# Reshaping an antibody against a Salicibibacter cation transporter

Our target is a cation transporter from Salicibibacter, possibly just one domain of it: MKKIVFEIHPLTCVGCAKKIEDRFYEQSGILAINVYGQLGKILVRYDGSEINIEQLETILAELDYPIISKTTA

Our starting binder is an antibody Fv: VH: EVQLVESGAEVKKPGASVKVSCKASGYTFTSYLITWVRQAPGQGLEWMGWILPRHGNTNYAQRLQGRVTMTTDTSTSTAYMELRSLRSDDTAVYYCARISYEYDPDLNFTLDPWGQGTLVTVSS VL: DIQMTQSPSSLSASVGDRVTITCRASQSISNDLNWYQQKPGKAPKLLISAASRLRSGVPSRFSGSGSGTDFTLTISSLQPDDFATYYCQQTDDRSLTFGQGTKLEIK

Here is the predicted structure of the unmutated complex.
């Protein structure tokens, strides 16, 4: 199991964090996600054998959330 | 409060199958993995596998691959573990547990809470 | 699968003793290690997460340390309530494996 933190621009709308969570949970390789909207941080724990970092980045790109930085653990 | 309540004790013969239930309450069932852990009398804890209720995807311990099936019923918030082709060394207490995670940036997984355990006795 | 080797397998100690239990992973698991306490007839109880994070309601005499492959659970002054079996568990990979356990008995 792998961990990644994405930094995006802080969220200002109600329900945006849930929309991000719901889109990530559509992928079977997502095991846990926390979206800290006011900090602009998205913490993901995922199954690297089912999904990779590029696919995670694609989810945010499709939702129009540019990634400022990413940190693997 | 988060609770996991397991089904009652079972007595089985070798070659049979057993299906243990684990009813969850007090949280959003589809948001957390459920794992199964067994413990033979006088022995340590053996991880059996986990299931993600949202999608039904599973991961099983290599030693049990082919004999174990984990399923969920999201409408009743219930997880199931089925073990087939039972042998006498499958006699154990079978626990379900929720895989929980912290709000901190590490998303560390823990097993909390646990069910009460279900004794399965396999004897001829 | 990541193998977790726990030592000792059992030990006897007196109330007030300092007790140390070790756990070694077959490969680095960073800090993805938990410690559980189990008493006879009961489900395991989570004591420590992330190698060193003491869980709410757990006495401060319990502590955890380590990272990578070598981890330690310490009880600074053993109390009668502490005799039990202790398990480490890794959560770094998909297999969530446990150590074999350490049975702590009171002299």
């Amino acid at each position: 199991m792998k961990k990644i933190v994405f930094e995006i621009h802080p969220l200002t709308c109600v329900g945006c964090a849930k929309k991000i969570e719901d889109r990530f949970y559509e992928q079977s390789g997502i095991l846990a996600i926390n979206v800290y909207g006011q900090l602009g941080k998205i913490l993901v724990r995922y199954d690297g054998s089912e999904i990779n970092i590029e696919q995670l980045e694609t989810i945010l790109a499709e939702l129009d959330y540019p990634i400022i930085s990413k940190t693997t653990a | 409060e988060v609770q996991l309540v397991e089904s009652g004790a079972e007595v089985k013969k070798p070659g049979a199958s057993v299906k243990v239930s684990c009813k969850a309450s007090g949280y959003t069932f589809t948001s957390y993995l459920i794992t199964w852990v067994r413990q033979a009398p006088g022995q340590g804890l053996e991880w059996m596998g986990w299931i993600l209720p949202r999608h039904g995807n599973t991961n099983y311990a290599q030693r049990l691959q082919g004999r174990v099936t984990m399923t969920t019923d999201t409408s009743t918030s219930t997880a199931y573990m089925e073990l087939r082709s039972l042998r006498s060394d499958d006699t154990a207490v079978y626990y379900c547990a929720r895989i929980s995670y912290e709000y901190d940036p590490d998303l560390n997984f823990t097993l909390d809470p646990w069910g009460q355990g279900t004794l399965v006795t396999v004897s001829s | 699968d990541i193998q977790m080797t726990q030592s000792p397998s059992s030990l006897s100690a007196s109330v007030g003793d300092r007790v140390t239990i070790t756990c070694r992973a077959s490969q680095s698991i960073s800090n993805d290690l938990n410690w559980y306490q189990q008493k006879p007839g009961k489900a395991p109880k989570l004591l420590i997460s992330a190698a060193s994070r003491l869980r709410s309601g757990v006495p401060s005499r319990f502590s955890g340390s380590g990272s990578g492959t070598d981890f330690t659970l310490t009880i600074s002054s053993l109390q009668p309530d502490d005799f039990a079996t202790y398990y480490c568990q890794q959560t770094d990979d998909r297999s969530l494996t446990f150590g074999q356990g350490t049975k702590l008995e009171i002299k």

The site centers on the target's strand residues Leu31 to Tyr36 and Leu43 to Arg45, flanked by the N-terminus and the stretch from Tyr25 to Ser28. The heavy chain supplies most of the contacts, while the light chain meets Lys3, Arg45, Asp47 and Ser49. Residues are numbered sequentially along each chain, without an antibody numbering scheme.

Every structure and binding change here comes from computation, and none from a laboratory measurement. Each round mutates the baseline, the best design so far, and is compared with it.

## Round 1: Heavy-chain F109R

We begin in CDR-H3 with F109R, which is predicted to bind much more weakly. Phe109 rests against target Met1, Ala32 and Arg45, and with arginine the model finds no reliable binding arrangement. Trading a nonpolar ring for a positive charge beside the target's own arginine is the likely trouble.

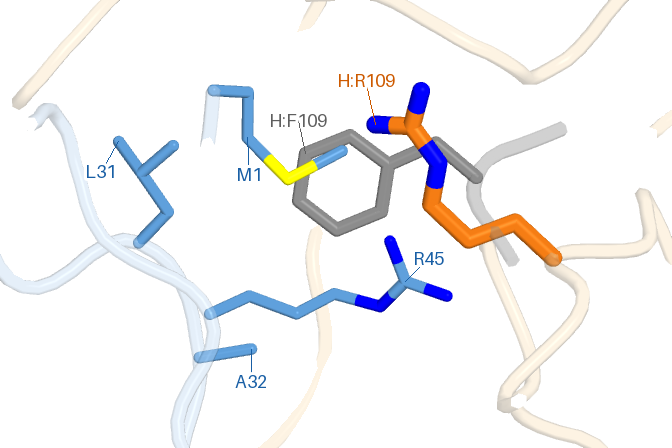
Heavy-chain F109R near target Met1, Leu31, Ala32 and Arg45, with the old side chain gray, the new one orange and target residues blue. Here and below, any dashes link polar atoms that lie close in one sampled model; the discussion ignores those that don't recur across predictions.

## Round 2: Light-chain L96V

With L96V in CDR-L3, predicted affinity is essentially unchanged. Both leucine and the shorter valine only graze target Met1, so little seems to be at stake. Contacts appear elsewhere, including a salt bridge from light-chain Asp32 to target Arg45, but bring no clear benefit. We keep leucine.

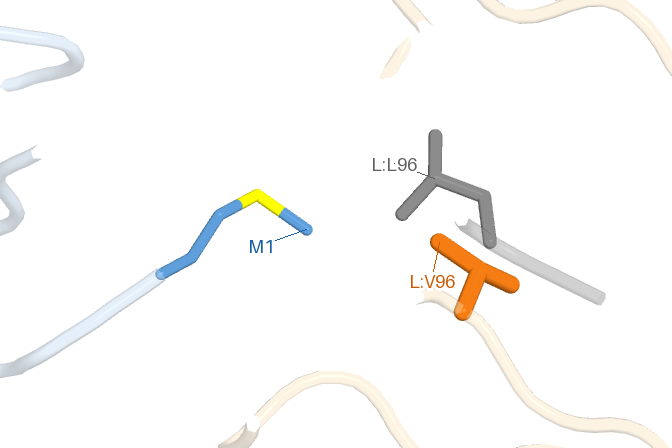
Light-chain L96V beside target Met1.

## Round 3: Heavy-chain L33H and light-chain T91I

Together, L33H and T91I are expected to hurt. Heavy-chain Leu33 lies against target Leu31, and light-chain Thr91 makes a backbone hydrogen bond to target Arg45. The double mutant cannot be placed with confidence. Histidine may be too polar for its neighbor, or isoleucine too bulky, but we cannot separate the two.

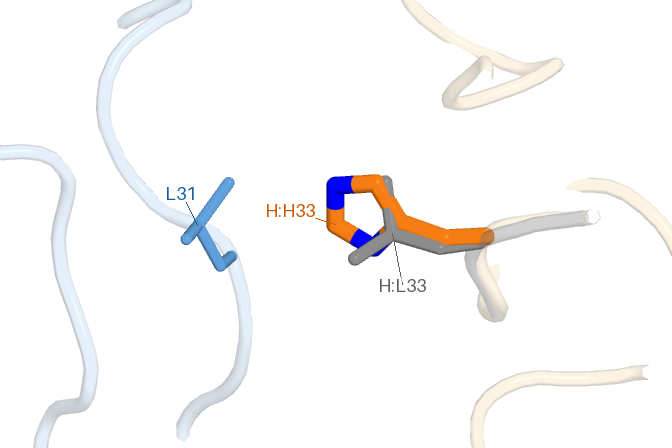
Heavy-chain L33H near target Leu31, with the variant laid onto the earlier design's pose.

## Round 4: Light-chain R94N

R94N, in CDR-L3, is predicted to bind better. Arg94 forms a salt bridge with target Asp47 and a hydrogen bond to Ser49. Asparagine gives these up and bonds to the backbone of target Met1. Heavy-chain Trp50 now also meets Met1, and light-chain Asp32 pairs with target Arg45.

Why surrender a salt bridge? Exposed charge pairs are often worth little, and a shorter side chain may let the target's N-terminus settle in. R94N enters the baseline.

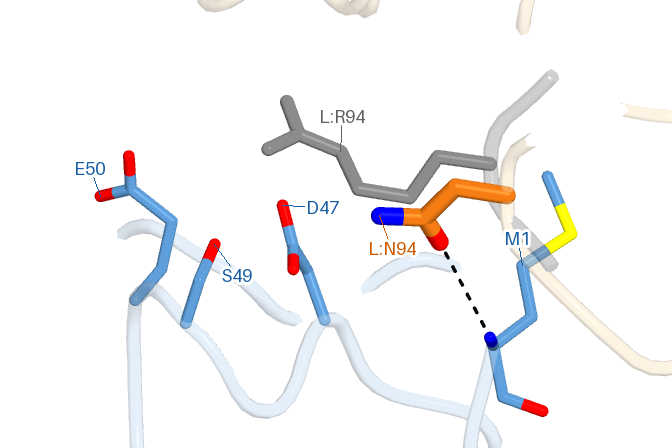
Light-chain R94N with target Met1, Asp47, Ser49 and Glu50.

## Round 5: Heavy-chain L52Y

With L52Y in CDR-H2, predicted affinity is higher. Leucine only brushes target Ile30 and Leu31, whereas tyrosine sits firmly against Leu31, suggesting that the broad ring covers this hydrophobic spot more fully.

The surroundings shift too. Light-chain Asp93 gains a backbone hydrogen bond with target Met1, and heavy-chain Leu107 trades target Val44 for Ile33. Hydrogen bonds from heavy-chain Arg54 and Asp106 to target Ile30 and Lys3, respectively, are lost. We carry L52Y forward.

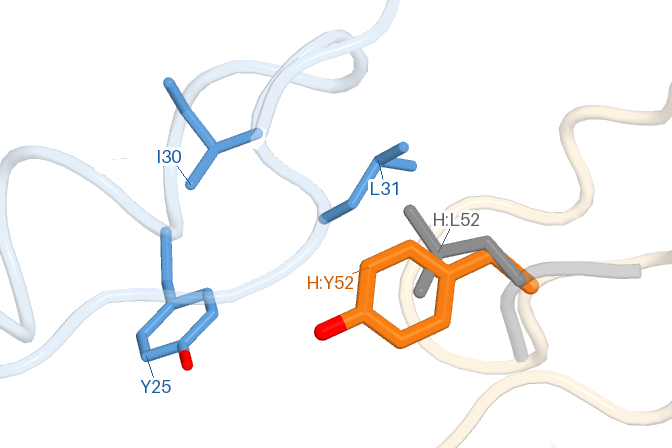
Heavy-chain L52Y with target Tyr25, Ile30 and Leu31.

## Round 6: Heavy-chain D106H and light-chain S30N

The combination of D106H and S30N is predicted to bind worse. Heavy-chain Asp106 is in loose contact with target Lys3, Leu43 and Arg45, and histidine makes a backbone hydrogen bond to Arg45. Light-chain position 30 goes from no stable contact to skimming target Ala73.

Those contacts do not explain the decline. Losing a negative charge near lysine and arginine might, although either mutation could be responsible.

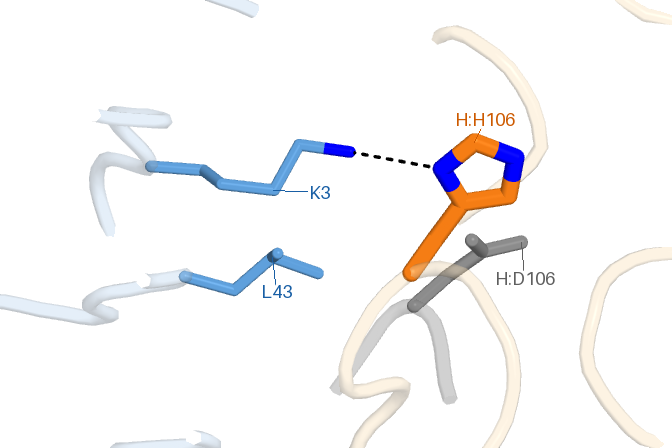
Heavy-chain D106H near target Lys3 and Leu43.

## Round 7: Heavy-chain D106Y

Changing that position alone, D106Y is predicted to bind more weakly. Tyrosine touches the same target residues just as lightly as aspartate, and the light chain even gains bonds to target Lys3 and Arg45. Both replacements at 106 remove a charge and add a ring, so this basic patch may prefer a small acidic neighbor. Aspartate stays.

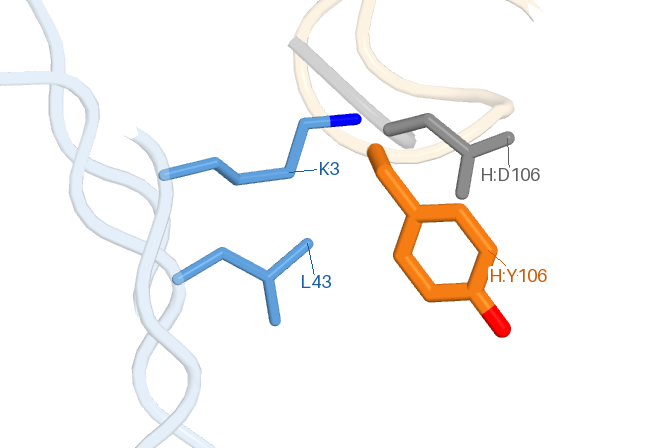
Heavy-chain D106Y near target Lys3 and Leu43.

## Round 8: Heavy-chain L107Y

Next door, L107Y is expected to hurt badly. Leu107 nestles among target Ala32, Ile33, Asn34, Leu43 and Arg45, and its backbone hydrogen-bonds to Arg45. With tyrosine, no convincing complex emerges. Leucine probably fills this space already, leaving no room for a rigid ring and its hydroxyl.

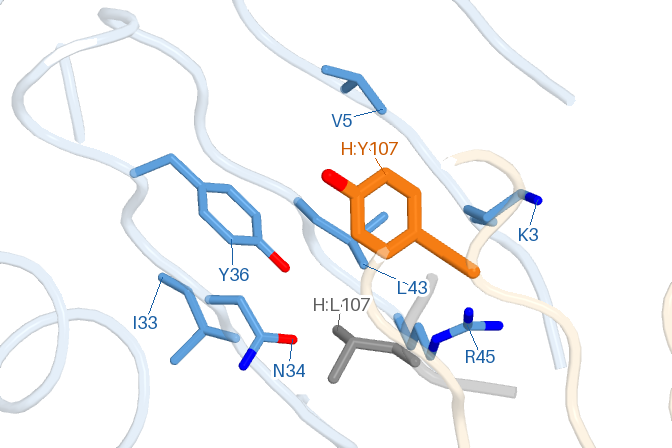
Heavy-chain L107Y among target Lys3, Val5, Ile33, Asn34, Tyr36, Leu43 and Arg45.

## Round 9: Heavy-chain W50L

Predicted affinity is far lower with W50L in CDR-H2. Tryptophan presses against target Met1, and the leucine variant has no dependable placement on the target. Leucine is hydrophobic too, so the missing ingredient is plausibly the large, flat surface of the indole.

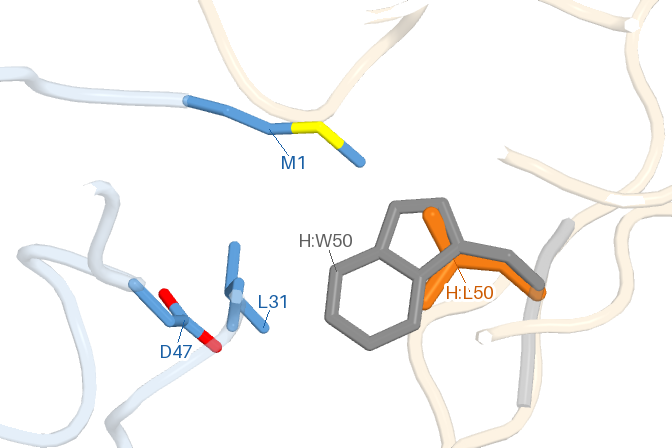
Heavy-chain W50L near target Met1, Leu31 and Asp47, with the variant laid onto the earlier design's pose.

## Round 10: Heavy-chain H55Y

H55Y, in the same loop, is predicted to bind worse. Histidine hydrogen-bonds to the backbone of target Tyr25 and lies along Glu26, Gln27 and Ser28. Tyrosine keeps that bond and adds one to the Gln27 backbone, while its close contact shifts from Glu26 to Tyr25. The contacts offer no clear explanation, and they remind us that an extra hydrogen bond guarantees nothing.

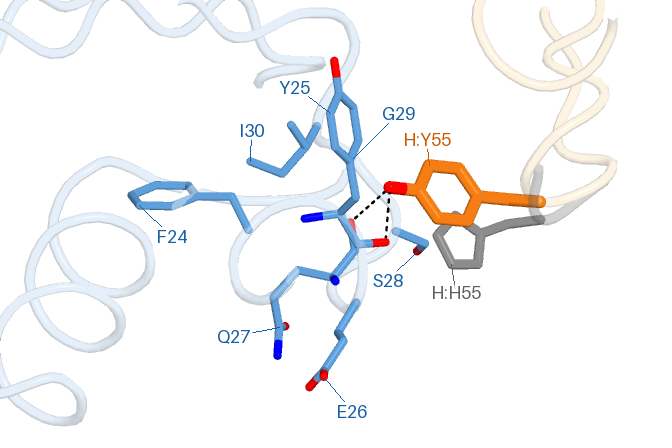
Heavy-chain H55Y beside the target stretch from Phe24 to Ile30.

## Round 11: Light-chain N94Q

Back at position 94, N94Q is predicted to bind far more weakly. In the current baseline, Asn94 hydrogen-bonds to target Asp47. Glutamine offers the same amide on a chain one carbon longer, yet the model cannot settle on a complex. Since asparagine also outperforms the long arginine, a short reach seems to matter here.

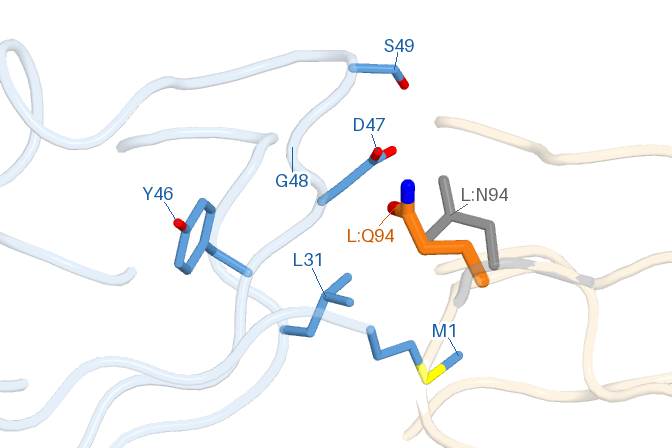
Light-chain N94Q near target Met1, Leu31 and Tyr46 to Ser49, with the variant laid onto the earlier design's pose.

## Round 12: Heavy-chain W50Y

For W50Y, predicted affinity is much lower. Tryptophan's contact with target Met1 again gives way to an uncertain arrangement. Neither leucine nor an aromatic tyrosine stands in for it, which points to the size and shape of the indole, whether for covering Met1 or for supporting nearby loops.

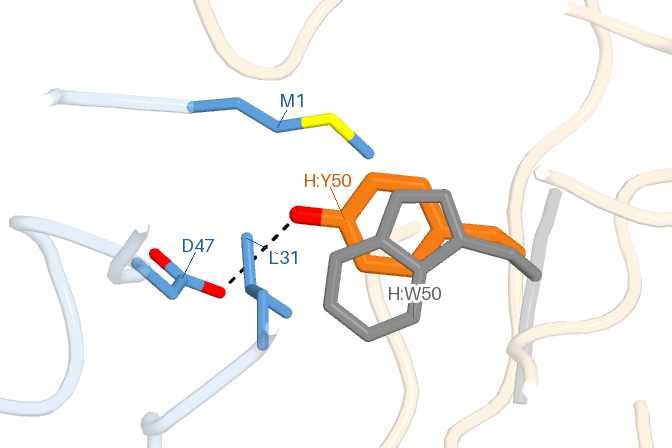
Heavy-chain W50Y near target Met1, Leu31 and Asp47.

## Round 13: Heavy-chain R54Y and light-chain D93T

R54Y combined with D93T is predicted to bind far worse. Heavy-chain Arg54 leans on target Tyr25, and light-chain Asp93 shares a backbone-to-backbone hydrogen bond with target Met1. The variant yields no trustworthy structure of the complex. Tyrosine may fit poorly beside Tyr25, or branched threonine may distort CDR-L3, but neither mutation is tested alone.

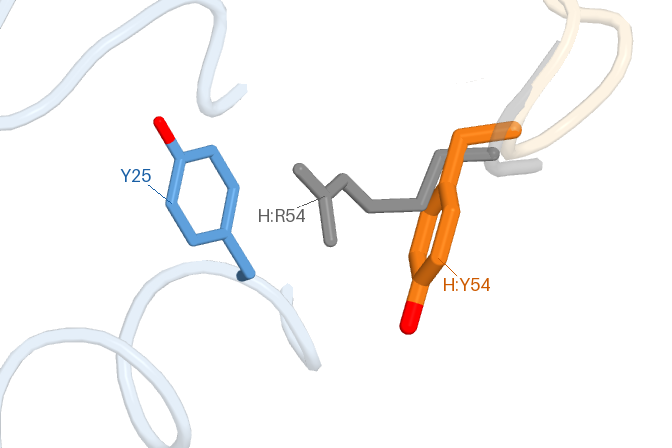
Heavy-chain R54Y beside target Tyr25.

## Round 14: Heavy-chain L33M and Y103K

The pair L33M and Y103K is predicted to bind more tightly. Leu33 touches target Leu31, and methionine keeps that contact while also reaching Met1. Tyr103 has no lasting contact in this baseline, but lysine forms a salt bridge with target Glu21 and lies against Asn34. Elsewhere in the heavy chain, Tyr52 gains a hydrogen bond to the target's Leu31 backbone, and the Asp106 backbone bonds to Lys3.

A flexible hydrophobic side chain and a complementary charge both make chemical sense, though we cannot divide the credit. Both join the baseline.

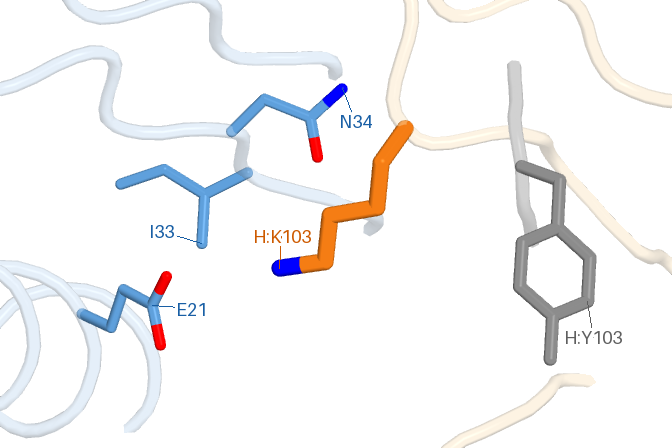
Heavy-chain Y103K with target Glu21, Ile33 and Asn34, with the old binder laid onto the new pose.

## Round 15: Light-chain D92I

D92I, in CDR-L3, is expected to hurt. Asp92 makes a backbone-to-backbone hydrogen bond with target Met1, while isoleucine merely skims Met1, Lys2 and Arg45. Neighboring Asp93 loses its own bond to Met1, and heavy-chain contacts to target Leu31 and Arg45 drop away, despite some new light-chain bonds. Replacing an acid with a branched hydrophobe probably unsettles the loop beside the positively charged N-terminus. We keep aspartate.

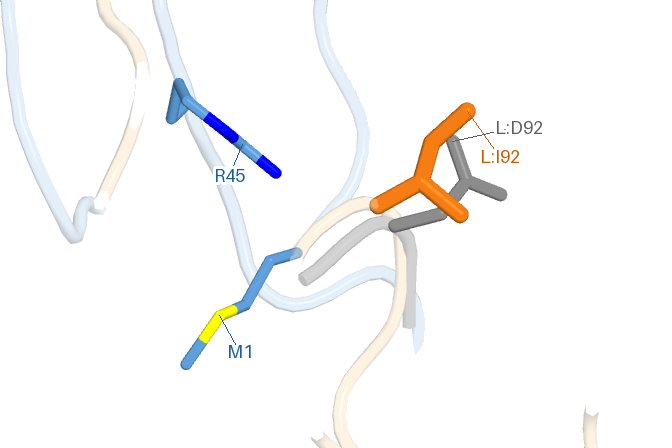
Light-chain D92I near target Met1 and Arg45.

## The resulting design

The best design comes from round 14 and carries heavy-chain L33M, L52Y and Y103K with light-chain R94N. It is predicted to bind far better than the start, with moderate confidence in the modelled interface.

Here is its sequence: VH: EVQLVESGAEVKKPGASVKVSCKASGYTFTSYMITWVRQAPGQGLEWMGWIYPRHGNTNYAQRLQGRVTMTTDTSTSTAYMELRSLRSDDTAVYYCARISYEKDPDLNFTLDPWGQGTLVTVSS VL: DIQMTQSPSSLSASVGDRVTITCRASQSISNDLNWYQQKPGKAPKLLISAASRLRSGVPSRFSGSGSGTDFTLTISSLQPDDFATYYCQQTDDNSLTFGQGTKLEIK

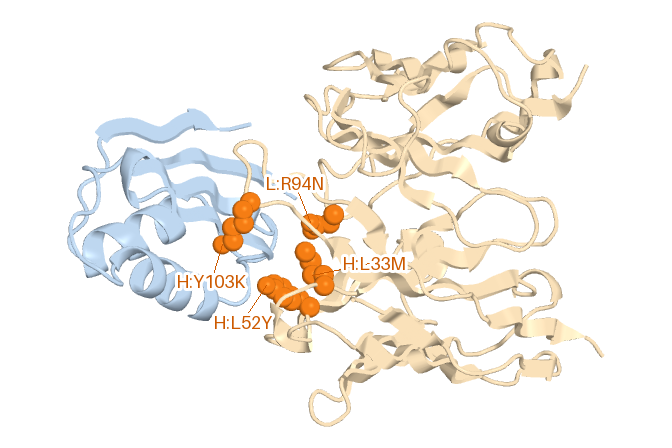
The final complex, with the target pale blue, the binder pale orange and side chains that differ from the start as orange spheres.

## What this target wants

The predictions favor hydrophobic cover for target Met1, Leu31 and Ala32. The heavy chain supplies it with tryptophan at 50, tyrosine at 52, phenylalanine at 109 and methionine at 33, while a snug leucine at 107 sits between target Ile33 and Leu43.

Around that core, they favor well-matched polar residues. In the heavy chain, that means histidine at 55 along the target's Tyr25 to Ser28 stretch, aspartate at 106 near Lys3 and Arg45, and lysine at 103 facing Glu21, though that lysine is tested only alongside Met33. In the light chain, Asp92 and Asp93 hold the target's Met1 backbone, and a short asparagine at 94 meets Asp47.

They argue against a positive charge at heavy-chain 109, anything smaller than tryptophan at 50, and tyrosine at 55, 106 or 107. In the light chain, they disfavor a long side chain at 94 and a branched hydrophobe at 92.